# Editing a minibinder against a TPR repeat protein

The starting design is a 63-residue minibinder that lays two helices against a tetratricopeptide TPR_2 repeat protein from Cyanobacteriota.

Target sequence: MDLNPANVRAWINQGVTFREMGLYDLAVENFDIAGIIGNSLHERIYAERGRAYHLRGDWNCAVADYQNALELLALQPNLINYQQKVQSWLDELLDPSKNFLD

Starting design: MDDAFERAFEEIAEQIKDLLRDGSVSPEVKRLLYRLYERLTEYYEKRRGGSDDRRRRRRRRRR

Structure prediction before any mutation:
Amino acid sequence: MDLNPANVRAWINQGVTFREMGLYDLAVENFDIAGIIGNSLHERIYAERGRAYHLRGDWNCAVADYQNALELLALQPNLINYQQKVQSWLDELLDPSKNFLD
Amino acid sequence: MDDAFERAFEEIAEQIKDLLRDGSVSPEVKRLLYRLYERLTEYYEKRRGGSDDRRRRRRRRRR
């Protein structure tokens, strides 16, 4: 059973798989479960859920999740590569050239 | 909708059902598991329902 309730990483990995399949609702549900059961990996949970919200078109939810992730990652210099990846996702979301606001 | 997708769906659905029967899983997590199961089955039925032929044949078989 890969979906052990004590296995936060398994829930995150399944959520990422759903997101890569374009199944954003299912992805978010997995990340929500990971967040409830886990005392670890919260920076990853926020970042990956933020990406699912972003791709689903939920701009406000995505920004909030990305910002929470980056706040936690700022305290973890060993994760600088991941921090840069998440920052690039937030930059993509906030890029004015991709927002066709009048 | 190949066999790989249907196998993955069935495995995930069975794991969720097992967790819902697990007494050590908190009520809060079980509520989220019910939500996940509901969305998973909705997606699976929409994907099957996207083939009107399958839904029509399923209705005829339900008699």

On the binder's first helix, Phe5, Ile12, Gln15 and Leu19 follow a surface that includes target Met21, Phe18, Leu3 and Trp11. On its second, Leu36 meets target Trp11, Glu29 and Ile33, while Arg35 and Arg39 form salt bridges with target Glu29.

Every structure and binding outcome here comes from computation rather than experiment. Each variant is made from the best design so far, called the template. Residues belong to the binder unless marked as the target's.

## 1. Gln15Arg/Val29Tyr/Tyr43Ile

Q: Should Gln15Arg/Val29Tyr/Tyr43Ile be considered a downgrade from the template?

A: Yes, a predicted downgrade. In the template, Gln15 hydrogen-bonds to the backbone of target Leu3, Val29 touches target Ile37, and Tyr43 rests on target Leu23. The variant cannot be placed reliably, and no single edit can be blamed.

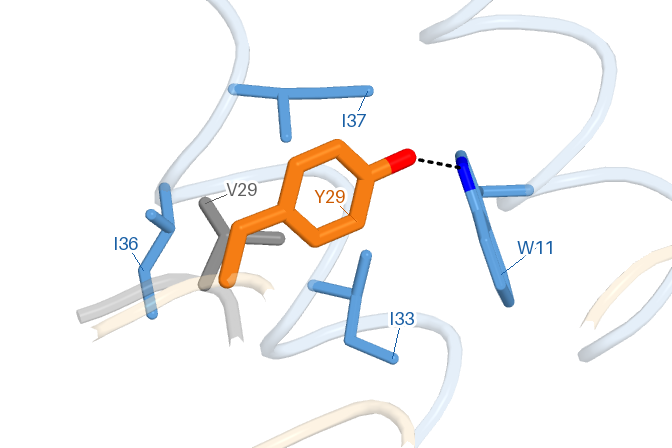
Val29Tyr, with the old side chain gray, the new one orange, and target Trp11, Ile33, Ile36 and Ile37 blue. Here and below, any dashes link polar atoms that lie close in one sampled model; the description keeps to bonds found in a majority of the models.

## 2. Leu19Phe/Leu36Ile/Tyr43Phe

Q: In which direction does Leu19Phe/Leu36Ile/Tyr43Phe push predicted binding?

A: Downward. The edits enlarge Leu19, which lies against target Pro5 and Trp11, reshape Leu36, and remove Tyr43's hydroxyl. All the new side chains are hydrophobic, yet no dependable binding arrangement emerges, suggesting that greasiness alone is not enough.

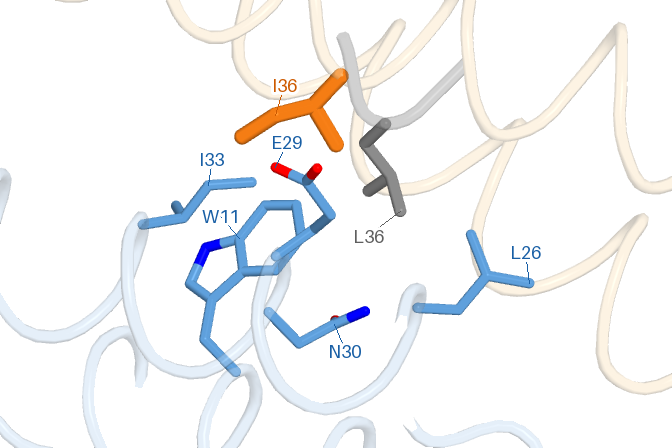
Leu36Ile beside target Trp11, Glu29 and Ile33.

## 3. Gln15Met

Q: How does Gln15Met stack up against the template on predicted binding?

A: Behind it. Methionine lacks the amide with which Gln15 bonds to the backbone of target Leu3. That loss may matter in the starting arrangement, but the variant's placement is too uncertain to show it.

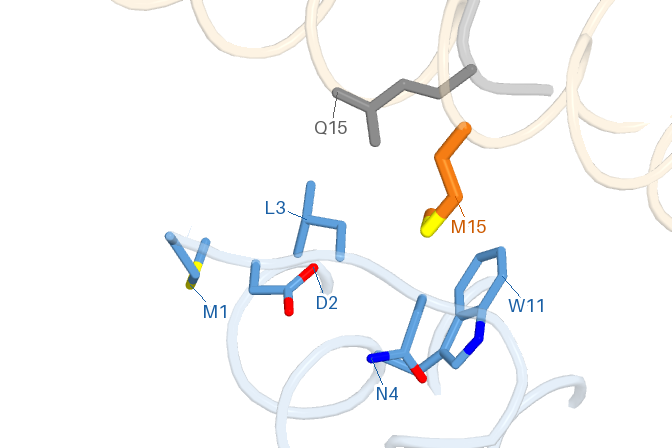
Gln15Met near target Met1, Leu3 and Trp11.

## 4. Phe5Trp/Leu40Arg/Tyr43Leu

Q: How does Phe5Trp/Leu40Arg/Tyr43Leu bind compared with the template?

A: It is predicted to bind more weakly. Originally, Phe5 touches target Met21, Leu40 meets target Phe18 and Leu26, and Tyr43 meets target Leu23. The new contacts are unresolved. Arginine's charge may suit that nonpolar patch poorly, though either other edit could be responsible.

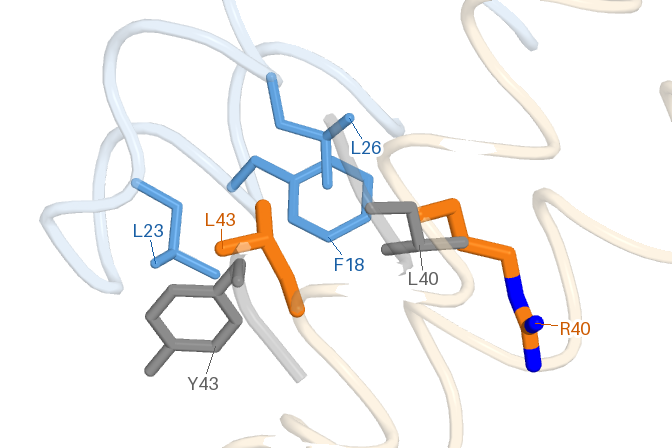
Leu40Arg/Tyr43Leu with target Phe18, Leu23 and Leu26.

## 5. Leu36Ile

Q: Is Leu36Ile on its own a downgrade?

A: Yes, as modelled. Leu36 sits among target Trp11, Glu29 and Ile33, whereas the isoleucine variant finds no convincing fit. Isoleucine has the same atoms but branches closer to the backbone, which probably suits this space, or the helix itself, less well.

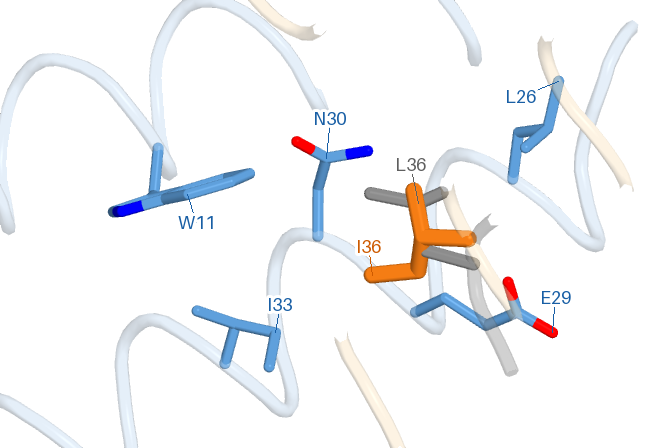
Leu36Ile among target Trp11, Leu26, Glu29, Asn30 and Ile33.

## 6. Ile12Thr

Q: Which way does Ile12Thr move predicted binding?

A: Upward, and this variant becomes the template. Ile12 touches target Gln14 and Phe18; the smaller, more polar threonine keeps only the latter contact, and the binder shifts. Ala8 now reaches target Phe18, and Leu33 reaches target Ile33. Gln15 leaves target Leu3, hydrogen bond included, for target Trp11, while Leu19 leaves target Pro5. The benefit may come from this wider reseating.

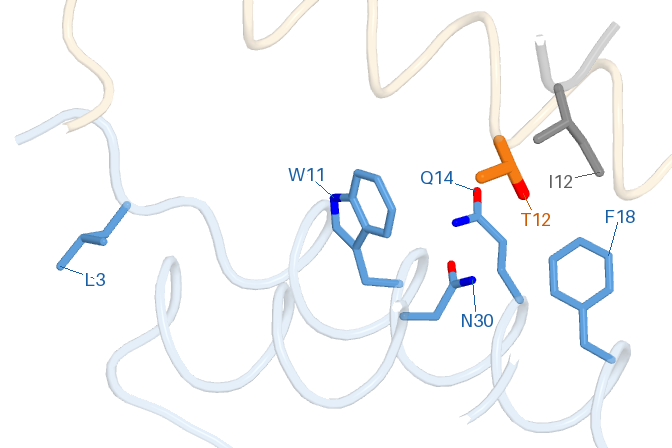
Ile12Thr near target Trp11, Gln14 and Phe18.

## 7. Leu36Asn/Arg39Phe/Tyr43Asp

Q: Where does Leu36Asn/Arg39Phe/Tyr43Asp stand against the template on predicted binding?

A: Far behind it. No reliable complex is modelled, but chemistry suggests several possible costs. Asparagine puts a polar group where Leu36 meets target Trp11 and Ile33. Phenylalanine cannot keep Arg39's salt bridge to target Glu29. Aspartate brings negative charge near target Asp25, to which the template's Tyr43 hydrogen-bonds.

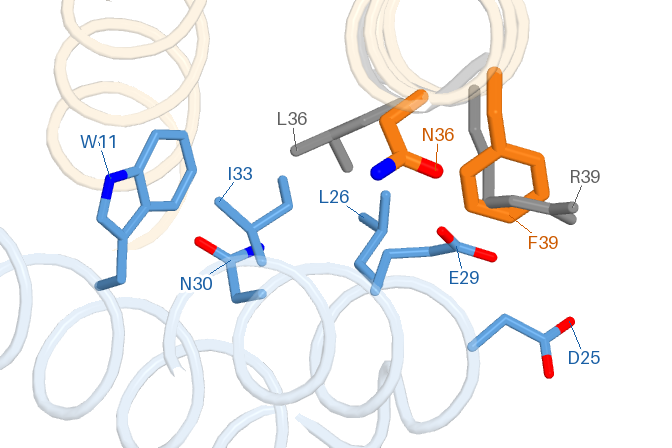
Leu36Asn/Arg39Phe with target Trp11, Asp25, Glu29 and Ile33.

## 8. Gln15Glu/Leu36Trp/Tyr43Thr

Q: Compared with the template, how well does Gln15Glu/Leu36Trp/Tyr43Thr hold the target?

A: More weakly, by prediction. Gln15 and Leu36 both touch target Trp11 in the template, and Tyr43 spans target Leu23, Asp25 and Leu26. Tryptophan might crowd its site, or threonine fall short of its partners, but the variant's position remains unclear.

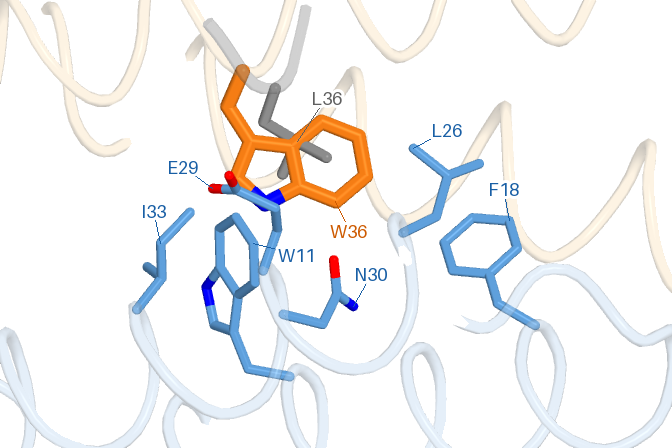
Leu36Trp beside target Trp11, Phe18, Glu29 and Ile33.

## 9. Phe5Ile/Ser24Lys/Leu32Tyr

Q: Does Phe5Ile/Ser24Lys/Leu32Tyr count as a downgrade?

A: Yes, a computed downgrade. Ile5 keeps target Met21 but loses target Leu23. In the loop, where serine has no steady partner, Lys24 only grazes target Met1. Tyr32 settles against target Glu29 and Ile33, replacing leucine's faint contacts. Elsewhere, Phe9 gains target Phe18 and Leu33 loses target Trp11. These mixed changes point to no clear cause.

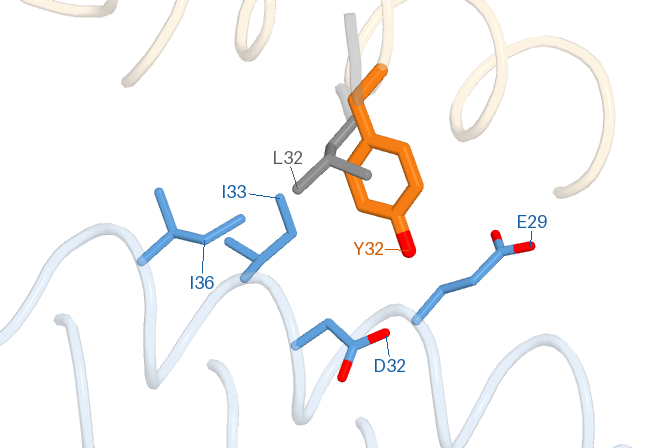
Leu32Tyr with target Glu29, Asp32, Ile33 and Ile36.

## 10. Leu36Phe

Q: In which direction does Leu36Phe push predicted binding?

A: Nowhere much; it stays about put, and the template is kept. The ring preserves leucine's contacts with target Trp11 and Glu29 and trades target Ile33 for target Asn30, apparently an even exchange.

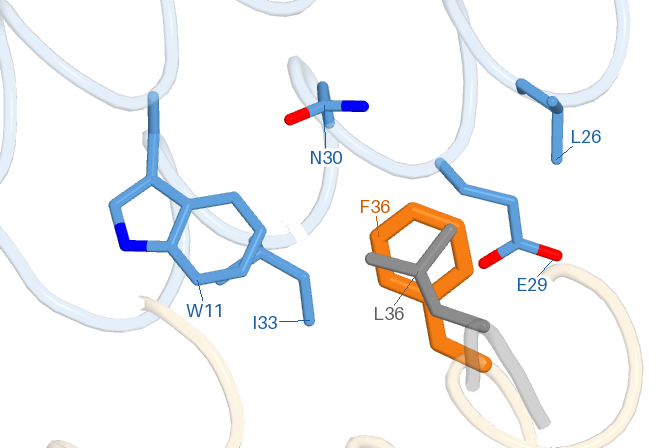
Leu36Phe beside target Trp11, Glu29, Asn30 and Ile33.

## 11. Gln15Asp/Leu36Phe

Q: How does Gln15Asp/Leu36Phe stack up against the template?

A: Ahead of it in predicted binding, so both edits carry forward. Asp15 touches target Trp11 as glutamine does, Phe36 repeats its contacts from variant 10, and Leu33 loses target Trp11. Since Leu36Phe alone is roughly level, the shorter, acidic Asp15 appears to make the difference, at least alongside Phe36. The contacts do not reveal why.

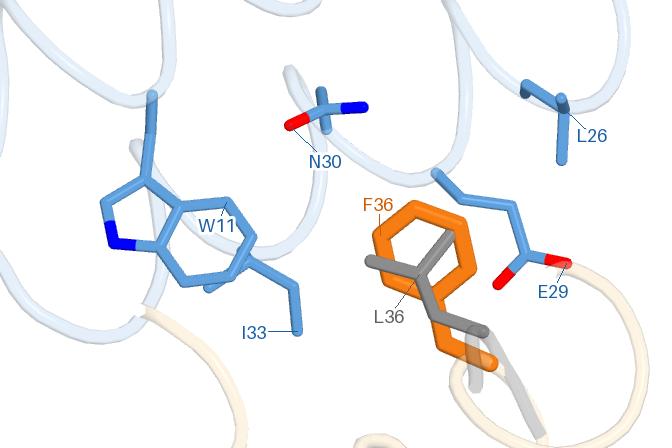
Leu36Phe among target Trp11, Leu26, Glu29 and Asn30.

## 12. Phe36Trp

Q: How does Phe36Trp bind compared with the template?

A: It is expected to bind far more weakly. Phe36 fits against target Trp11, Glu29 and Asn30, but with tryptophan the binder has no well-defined seat. A site that accepts leucine or phenylalanine plausibly lacks room for a double ring.

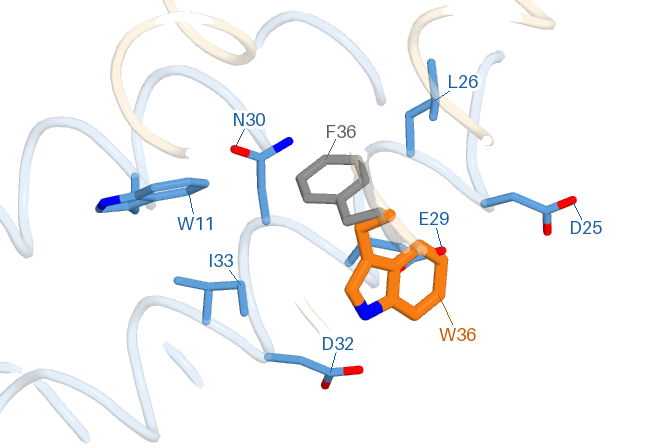
Phe36Trp, overlaid on the template's pose, with target Trp11, Glu29, Asn30 and Ile33.

## 13. Leu33Ile

Q: Should Leu33Ile be considered a downgrade?

A: Yes, and a large one is predicted. Leu33, on the second helix, touches target Ile33; after the edit, no trustworthy interface emerges. As at position 36, branching next to the backbone may disturb the helix or its packing.

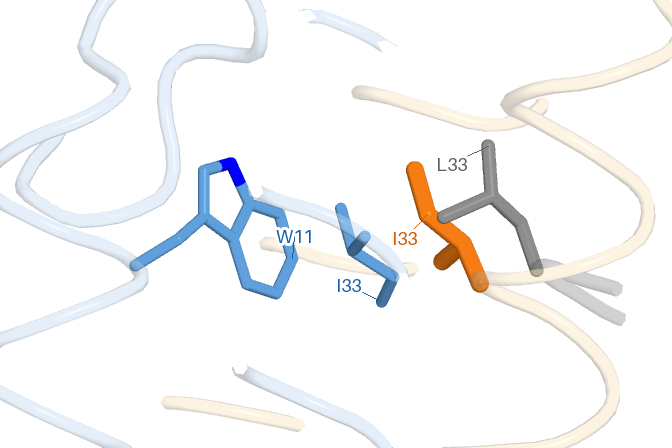
The binder's Leu33Ile near target Trp11 and Ile33.

## 14. Ala8Val

Q: Which way does Ala8Val move predicted binding?

A: Upward, and Val8 joins the template. Alanine touches only target Phe18, while valine also reaches target Gln14, Thr17 and Met21. Its extra methyl groups seem to fill spare room between the first helix and the target. Valine also branches next to the backbone, so that shape's effect depends on the site.

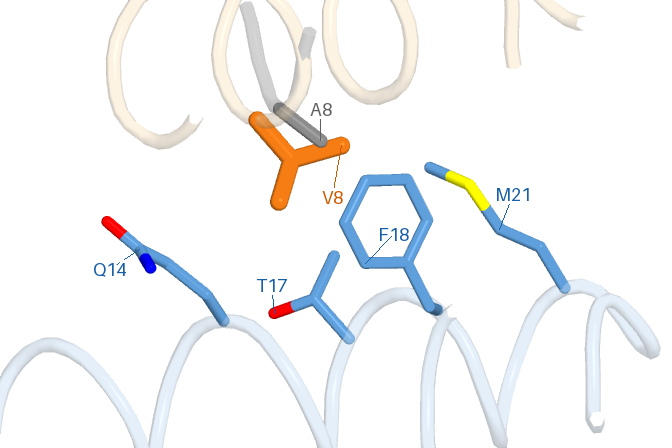
Ala8Val with target Gln14, Thr17, Phe18 and Met21.

## 15. Asp3Glu

Q: Where does Asp3Glu stand against the template on predicted binding?

A: Roughly level, and the edit is not kept. Neither side chain has a lasting target contact from this spot early in the first helix, and the charge is unchanged, which likely explains the result.

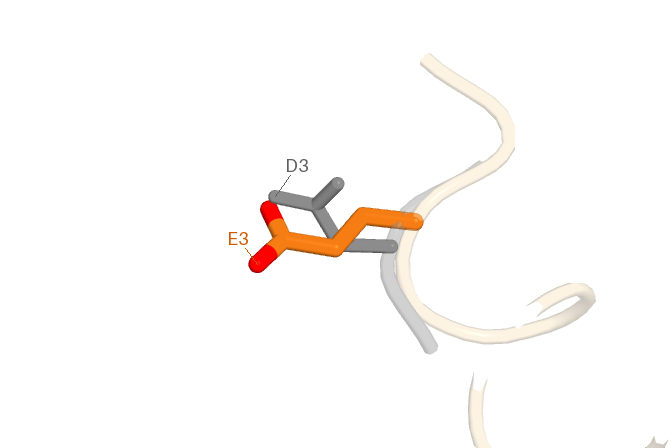
Asp3Glu, with no target residue near enough to draw.

## 16. Glu11Ser/Leu32Arg/Tyr43Gln

Q: Compared with the template, how does Glu11Ser/Leu32Arg/Tyr43Gln bind?

A: It is predicted to bind more tightly, and all three edits are kept. Where Glu11 only brushes target Gln14, Ser11 hydrogen-bonds to it. Leu32 skims target Ile36, whereas Arg32 lies against it and forms salt bridges with target Glu29 and Asp32. Gln43 retains target Leu23 and Leu26 but loses tyrosine's hydrogen bond to target Asp25.

Elsewhere, Thr12 gains a backbone hydrogen bond to target Gln14, Val25 meets target Met1, and Phe36 reaches target Ile33. The new polar pairings are a plausible explanation, though no edit is tested alone.

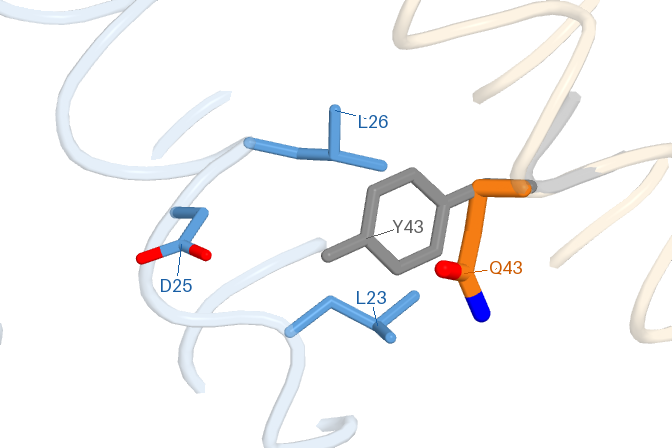
Tyr43Gln beside target Leu23, Asp25 and Leu26.

## The final design

Variant 16 is the best overall, with predicted binding far better than at the start. It carries Ala8Val/Glu11Ser/Ile12Thr/Gln15Asp/Leu32Arg/Leu36Phe/Tyr43Gln.

Final sequence: MDDAFERVFESTAEDIKDLLRDGSVSPEVKRRLYRFYERLTEQYEKRRGGSDDRRRRRRRRRR

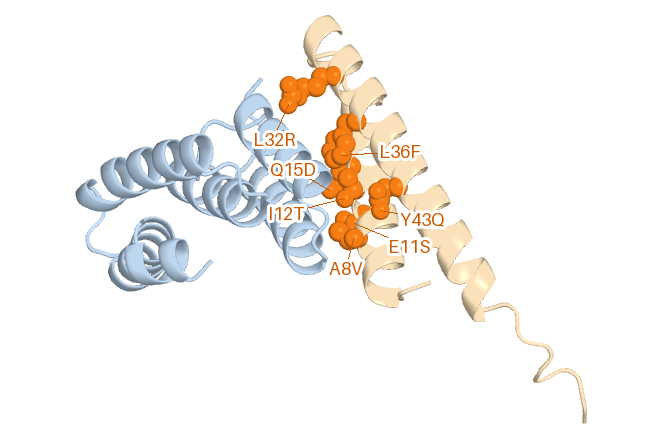
The whole final complex, with the target pale blue, the binder pale orange, and side chains that differ from the start as orange spheres.

## What this target wants from a binder

On the first helix, the predictions favor nonpolar cover for target Phe18 and Met21, supplied by Phe5 and Val8, and small polar residues, Ser11 and Thr12, beside target Gln14. Asp15, favored in the company of Phe36, joins the hydrophobic Ile16 and Leu19 against target Trp11.

On the second helix, they favor a hydrophobic center bordered by positive charge: leucine at 33 and 40, phenylalanine or leucine at 36, and arginines at 32 and 39 facing the acidic strip of target Asp25, Glu29 and Asp32. Tyrosine or glutamine at 43 covers target Leu23 and Leu26.

The predictions argue against isoleucine at 33 or 36, tryptophan at 36 and, in the starting design, methionine at 15. More tentatively, because these edits come only in groups, they discourage asparagine at 36, a charge at 40, an acid at 43 and the loss of Arg39.